# Tuning a minibinder against a bacterial DUF177 protein

The target is a DUF177 domain-containing protein from bacteria. Its binding site combines a leucine-rich stretch of helix, a short strand and several loops, one of them strongly acidic.

Target sequence: MLIQVQMVPEDHPLSISFAIPAVFLNHNLQSAVVDMPLLFEHPIKCDVKLRKVFDDIFVQAKITGSTCPQCDRCLMPFDFDISQETQFTCQPIVGNHEVDEDEDLYYFQGLELDLAPILREIVLLGLPMQYICDQACQGLCSDCGEKLDQVGTCGQCQKNTIFPQKTLRV

Starting minibinder, 73 residues: MLSDKERKRRIEAKKYFKELKSEVKKLIRKGKIFSNPEALKKEIYKNYDGAKEFEFDGLFNRLLDRFLRRFVR

A model of the two together, with the target as the first chain:
């Protein structure tokens, strides 16, 4: 999303809504050697508010969408919704390029600001490192690889079967 | 049910992941480009004193590798 810097107001926020294409989000997430399902099957919606203070552009963003990861316990694909709110500042590069340690400060050159690479970074950093489809998920059987039920029993191998207690429900 | 040790371990792991994400963000914003996850990992560990890799199992290392692959080129 290219923003013309001179169009960003100083006295009130400019509100815009746009989508980040799935192909852009998936860039370099998929190995060329492995044909794997894409993490993003849909564009991610971004609702942003921009306000300029001196030469700096202050950005407030609300990011919503979904991903299709595989569960790290049972390997089944599932839907994982994204809802993130973030704030950051974009500062123009003038003269020597010095990088501030402030994590919420980004840089741009010229009179155009592209928000898409910045928002992609924020989305990817905000994703969990471990995906779990359900908190009750017990994963896979260590002997045969089949999915365990919600109590940890493997129907294929019947390991972790609670010993028969035929009178429990009488 | 989760034991107290497992709950504490999960809290500590979440804190470590948060700090790791912060270090990755710093390197990307400096414009450093990494061709593989191991190069990125080595650079993170230069600036991050929390070298707790011996406290995490192989699952953590696989999750870390997958996470770092998001940011290599």
């Amino acid at each position: 999303m290219l923003i013309q810097v001179q169009m960003v107001p100083e006295d009130h926020p400019l509100s815009i809504s746009f989508a980040i294409p799935a192909v852009f989000l998936n860039h370099n997430l998929q190995s060329a050697v492995v044909d794997m399902p894409l993490l993003f099957e849909h564009p991610i919606k971004c609702d942003v508010k921009l306000r300029k203070v001196f030469d700096d552009i202050f950005v407030q963003a609300k990011i919503t969408g979904s991903t299709c990861p595989q569960c790290d316990r049972c390997l089944m694909p599932f839907d994982f919704d994204i809802s993130q709110e973030t704030q950051f500042t974009c500062q123009p590069i003038v003269g020597n390029h010095e990088v501030d340690e402030d994590e919420d400060l980004y840089y741009f050159q010229g009179l155009e600001l592209d928000l898409a690479p910045i928002l992609r970074e924020i989305v990817l950093l905000g994703l969990p490192m471990q995906y779990i489809c359900d908190q009750a998920c017990q994963g896979l059987c260590s002997d045969c690889g089949e999915k365990l039920d919600q109590v940890g029993t493997c129907g294929q191998c019947q390991k972790n079967t609670i010993f028969p207690q035929k009178t429990l429900r009488v | 049910m989760l034991s107290d040790k497992e709950r504490k371990r999960r809290i500590e792991a979440k804190k470590y992941f948060k700090e790791l994400k912060s270090e990755v963000k710093k390197l990307i914003r400096k414009g450093k480009i990494f061709s593989n996850p191991e190069a990125l990992k080595k650079e993170i560990y230069k600036n991050y004193d929390g070298a707790k890799e011996f406290e995490f199992d192989g699952l953590f290392n696989r999750l870390l590798d997958r996470f770092l692959r998001r940011f290599v080129r």

The binder meets the site with helices 1 and 3. Its F17, V24, L64, F67 and F71 cover a hydrophobic patch formed by target L124, L125 and M129, while its K25, K26 and R29 face the acidic loop around target E103.

Structures and outcomes here are computed rather than measured, with each mutation judged by how a structure predictor scores the interface. Each variant is built on, and compared with, the best design so far, called the parent.

## L64V

What happens when a leucine in binder helix 3 shrinks to valine?

Result: Predicted binding is about the same, and the parent stays. L64 rests against target M129, which the shorter valine only grazes. Binder F17 and F67 also cover that methionine, which may make this contact dispensable.

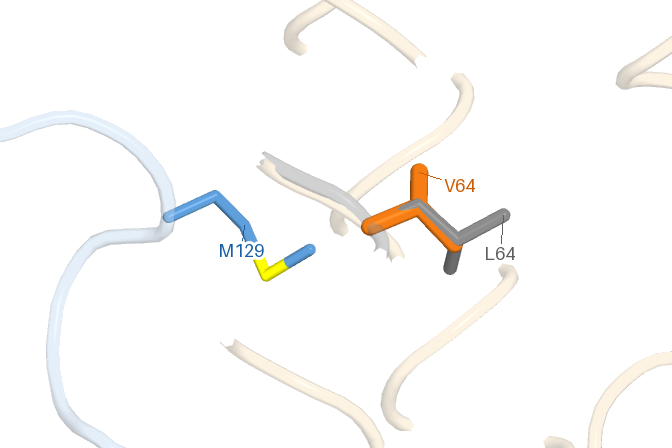
L64V beside target M129, with the old side chain gray, the new one orange and target residues blue. Throughout, dashed lines are the polar contacts of just the one model drawn; only those that persist from model to model count as bonds in the text.

## R73Q

How does the binder fare with neutral glutamine replacing its last residue, an arginine?

Result: Predicted binding is stronger, and this variant becomes the parent. Both side chains merely brush target N28, so local contacts do not explain the gain. Elsewhere, binder M1 gains a backbone hydrogen bond with target V151, and binder R9 and A13 settle against target L168 and V170, respectively.

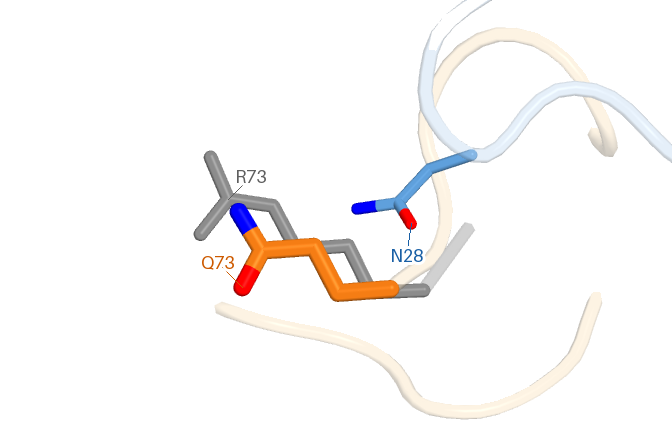
R73Q in the binder, near target N28.

## K30R

Does it matter whether lysine or arginine supplies this positive charge in helix 1?

Result: The variant ties by the score and is not kept. K30 hardly reaches target V99, whereas arginine forms a salt bridge with target E101. Binder R9, R10 and A13 lose their contacts with the target's C-terminal tail, perhaps offsetting the new bridge.

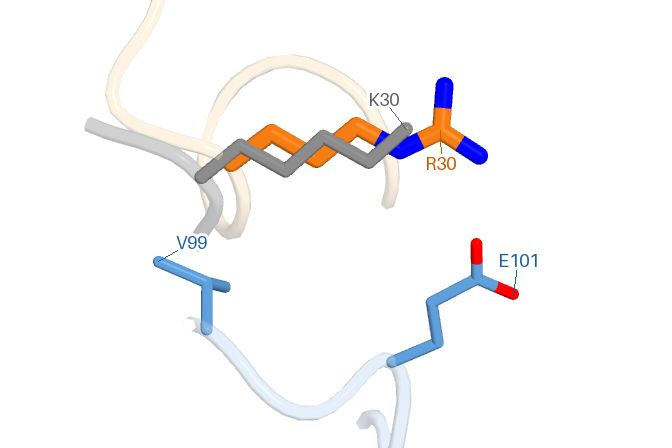
K30R with target V99 and E101.

## I33V+V72A

What comes of trimming two hydrophobic side chains in binder loops?

Result: The pair is inferior by the score and is dropped. In the parent, I33 has no consistent target contact and V72 only skims target N28. The variant cannot be placed reliably on the target. Such sparse contacts do not explain the loss, and neither mutation can be singled out.

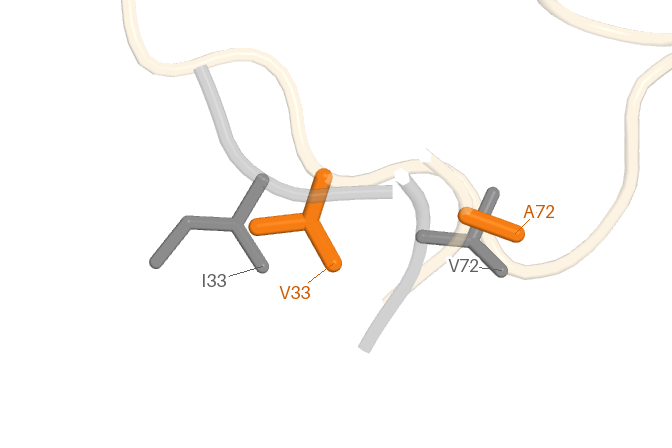
I33V+V72A, with no target residue close enough to be drawn.

## K5D

What does a positive-to-negative switch early in helix 1 do?

Result: Predicted binding is weaker, so K5 stays. Neither lysine nor aspartate touches the target steadily, but binder M1, R9 and R10 lose contacts with target V151, L168 and R169. The effect is probably indirect, perhaps through altered local charge.

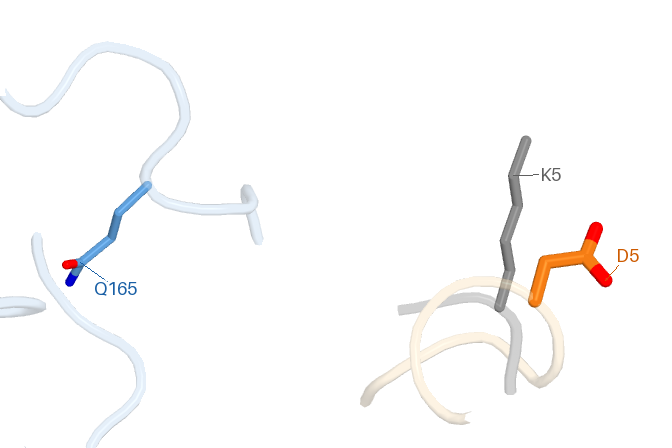
K5D with target Q165.

## R69M+R70L

How do hydrophobic side chains compare with two neighboring arginines in helix 3?

Result: The variant is far inferior by the score, and the parent stands. Binder R69 only brushes target N28, L29 and Q30, but R70 lies against target L29 and hydrogen-bonds to the backbone of target P128. The variant has no dependable modelled position. Leucine's side chain cannot make that hydrogen bond, a plausible cause, although R69M may contribute.

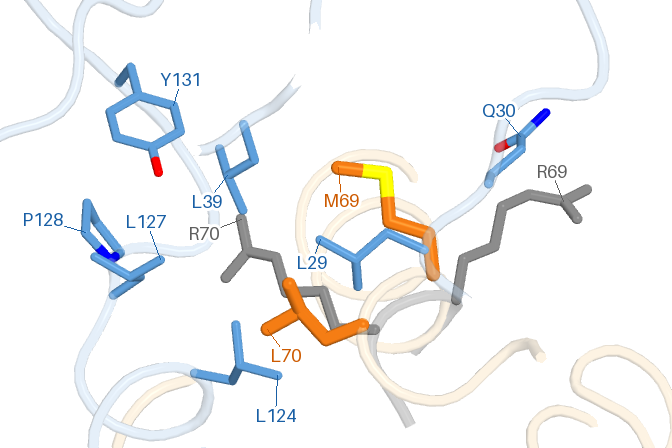
R69M+R70L laid onto the parent's pose, with target L29, Q30, L124, L127 and P128 among the residues drawn.

## K5R

What if binder position 5 keeps its positive charge, now as arginine?

Result: Predicted binding is essentially unchanged, and the parent is retained. Arginine, like lysine, finds no steady partner, and binder A13 loses its contact with target V170. Taken with K5D, this suggests that charge matters more here than exact shape.

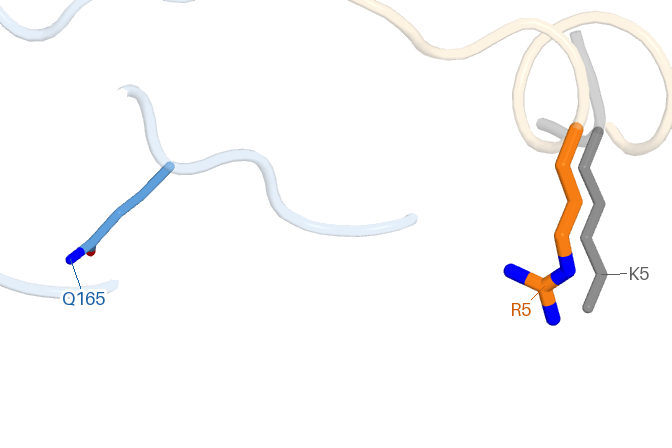
K5R with target Q165.

## R9S

What follows when a long arginine in helix 1 becomes a small serine?

Result: Serine gives weaker predicted binding and is not carried forward. R9 leans on target L168 in the parent, while the variant's placement is uncertain. K30R loses that same contact at no net cost, so lost charge or serine's lower preference for helices may also matter.

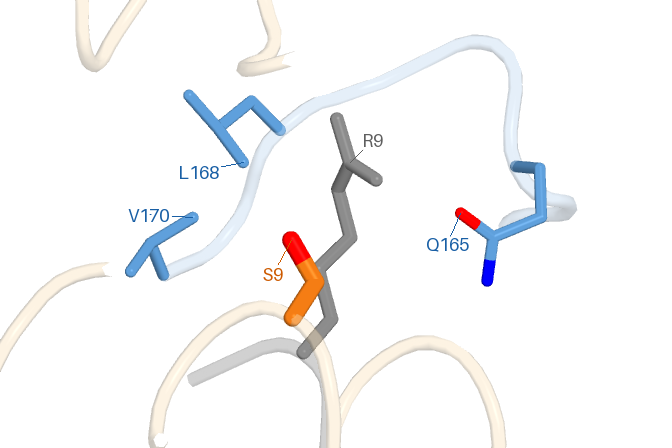
R9S laid onto the parent's pose, with target Q165, L168 and V170.

## R66L

How does leucine compare with arginine at this helix 3 position?

Result: Predicted binding is far weaker, and R66 stays. The arginine forms a salt bridge with target D72 and a hydrogen bond to the backbone of target M129. Leucine's side chain can do neither, and no reliable complex emerges. This single mutation points to R66 as a polar anchor beside the hydrophobic patch.

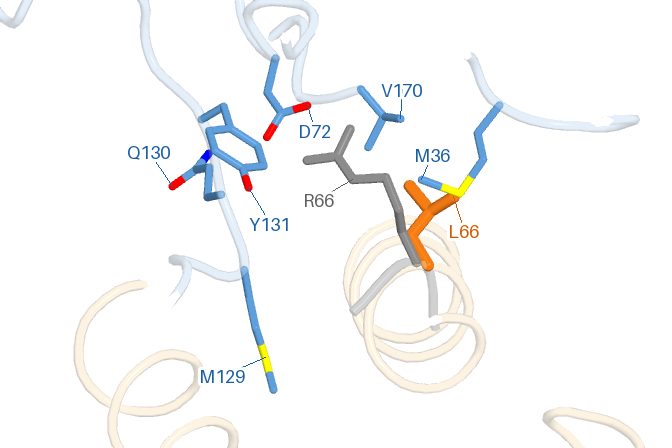
R66L with target M36, D72, M129, Q130, Y131 and V170.

## K14Q+I28L

What is the effect of removing one charge and reshaping one hydrophobic side chain in helix 1?

Result: The pair is superior by the score and becomes the parent. K14 has no steady target contact, while Q14 lightly touches target Q130. L28 sits against target E121, as I28 does. Binder M1, R9 and R10 lose their contacts with target V151, L168 and R169, so these appear nonessential. Less positive charge or a better-fitting leucine could help, but the contacts give no clear explanation and neither mutation is tested alone.

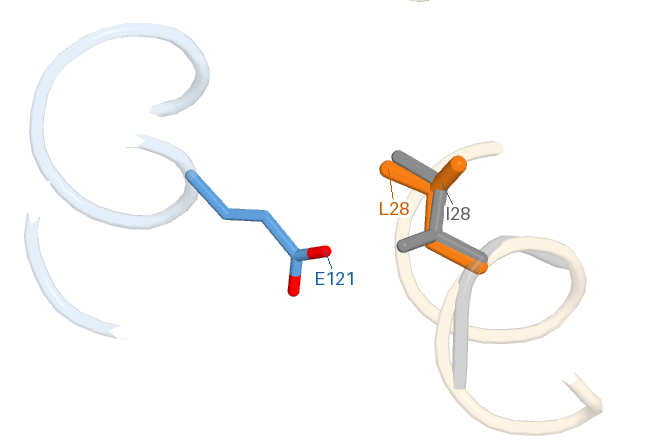
I28L beside target E121.

## R29M+F71T

What happens with methionine replacing a helix 1 arginine and threonine replacing a helix 3 phenylalanine?

Result: Predicted binding becomes much weaker, and neither mutation is kept. In the parent, R29 lies along target E103 and Y106 and forms a salt bridge with target E121, while F71 covers target L124 and L125. The variant cannot be docked with confidence. Methionine lacks the charge and threonine the broad nonpolar face, so either could be responsible.

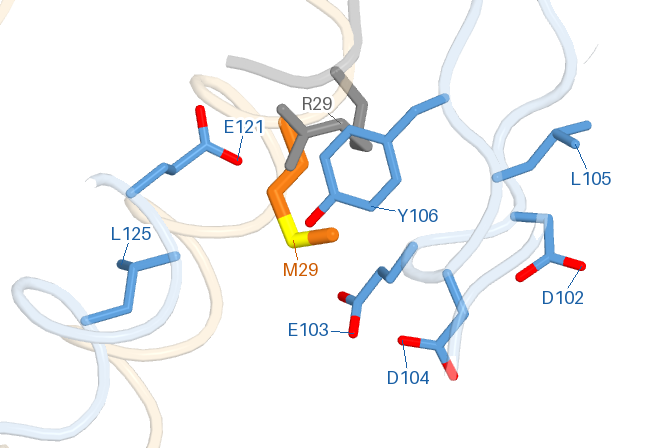
R29M laid onto the parent's pose, with target D102 through Y106, E121 and L125.

## R29L+F71I

How do leucine and isoleucine fare at the same two positions?

Result: By the score, this variant is far inferior, and the parent remains. Its placement is again unreliable. Isoleucine keeps position 71 hydrophobic but may cover the target's leucines less fully, and leucine at position 29 cannot form the salt bridge with target E121.

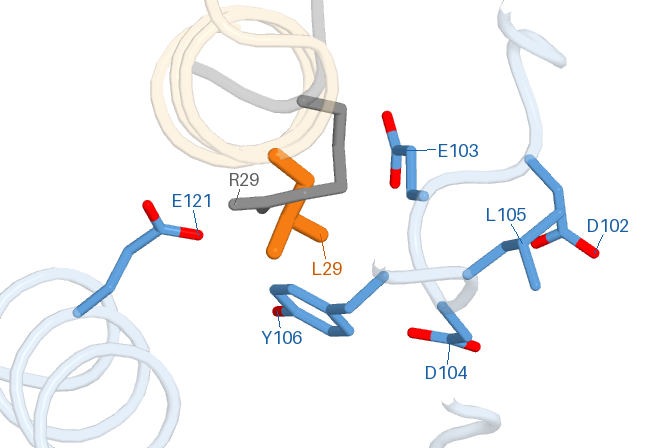
R29L laid onto the parent's pose, with target D102 through Y106 and E121.

## R29S+F71L

What about a small, polar serine at binder position 29, with leucine at 71?

Result: Predicted binding is much weaker here too, and the variant is dropped. It yields no trustworthy complex. Serine lacks the reach and charge that arginine offers target E121, and leucine lacks the ring that covers target L124 and L125. Because the positions always change together, these variants cannot show which matters more.

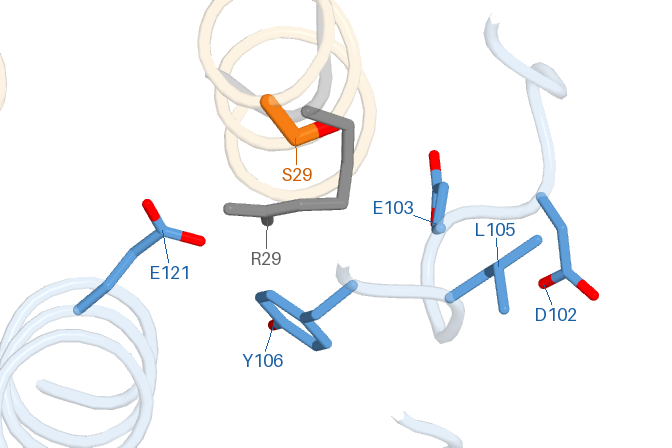
R29S laid onto the parent's pose, with target D102, E103, L105, Y106 and E121.

## R10E

What does reversing the charge at position 10 in helix 1 do?

Result: The reversal gives stronger predicted binding and a new parent. Binder R10 sits close to target R73, placing two positive charges together. E10 instead forms a salt bridge with that arginine and hydrogen-bonds to target Q130, so turning repulsion into attraction is the likely benefit. Binder L2 also comes to rest on target R73, and binder R70 adds a hydrogen bond to the backbone of target L127.

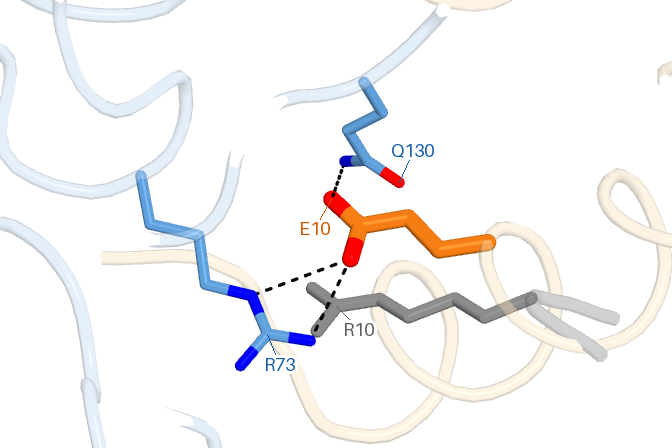
R10E with target R73 and Q130, the old binder laid onto the new pose.

## L28F

How does the site respond to an aromatic ring at position 28 in helix 1?

Result: Phenylalanine is inferior by the score, so L28 stays. Leucine touches target E121, and the ring additionally reaches target Y106 and I118. Binder K21 gains packing against target L125, and binder R29 gains hydrogen bonds to the backbone of target D100 and D102. However, R29 loses its salt bridge with target E121, binder K26 leaves target E103, and binder R70 loses its hydrogen bond to target L124. The added bulk may displace interactions worth more than those it creates.

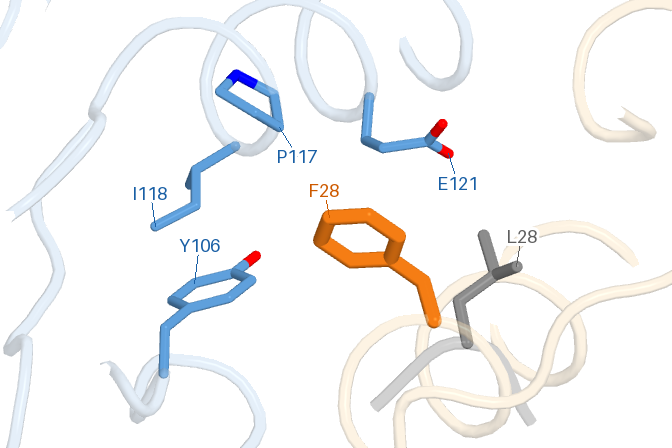
L28F with target Y106, P117, I118 and E121.

## The final design and what the target wants

The best design carries R10E+K14Q+I28L+R73Q. Its predicted binding is far stronger than the starting design's, and its interface is modelled with confidence.

Final sequence: MLSDKERKREIEAQKYFKELKSEVKKLLRKGKIFSNPEALKKEIYKNYDGAKEFEFDGLFNRLLDRFLRRFVQ

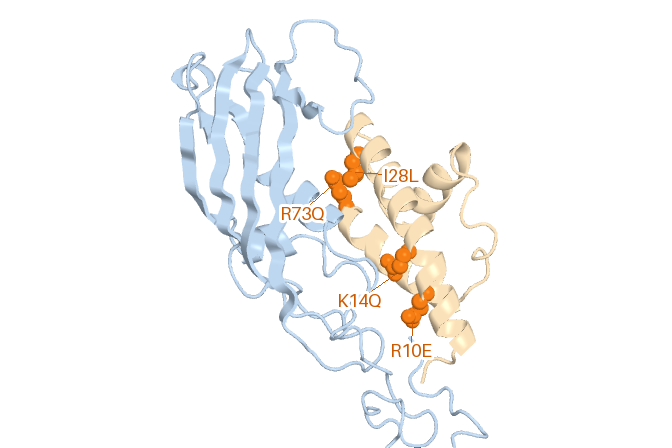
The final complex, with the target pale blue, the binder pale orange and the mutated side chains as orange spheres.

The predictions favor a hydrophobic center, with binder F17 and F67 on target M129, V24 on target L125, and F71 across target L124 and L125. Binder position 64 tolerates the smaller valine.

Around that center, they favor long, basic side chains: binder R66 pairs with target D72, R29 with target E121 and K25 with target D104, while K21 and R70 hydrogen-bond to the target's backbone. Where the target is basic, acids suit it, with binder E10 meeting target R73 and E6 meeting target R169. Glutamine is favored at binder position 73, as is Q14 together with L28.

The predictions most strongly disfavor leucine at binder position 66 and the paired replacements of R69 and R70 or of R29 and F71. They also disfavor aspartate at 5, serine at 9, trimming I33 and V72 together, and phenylalanine at 28, despite its wider contact with the target.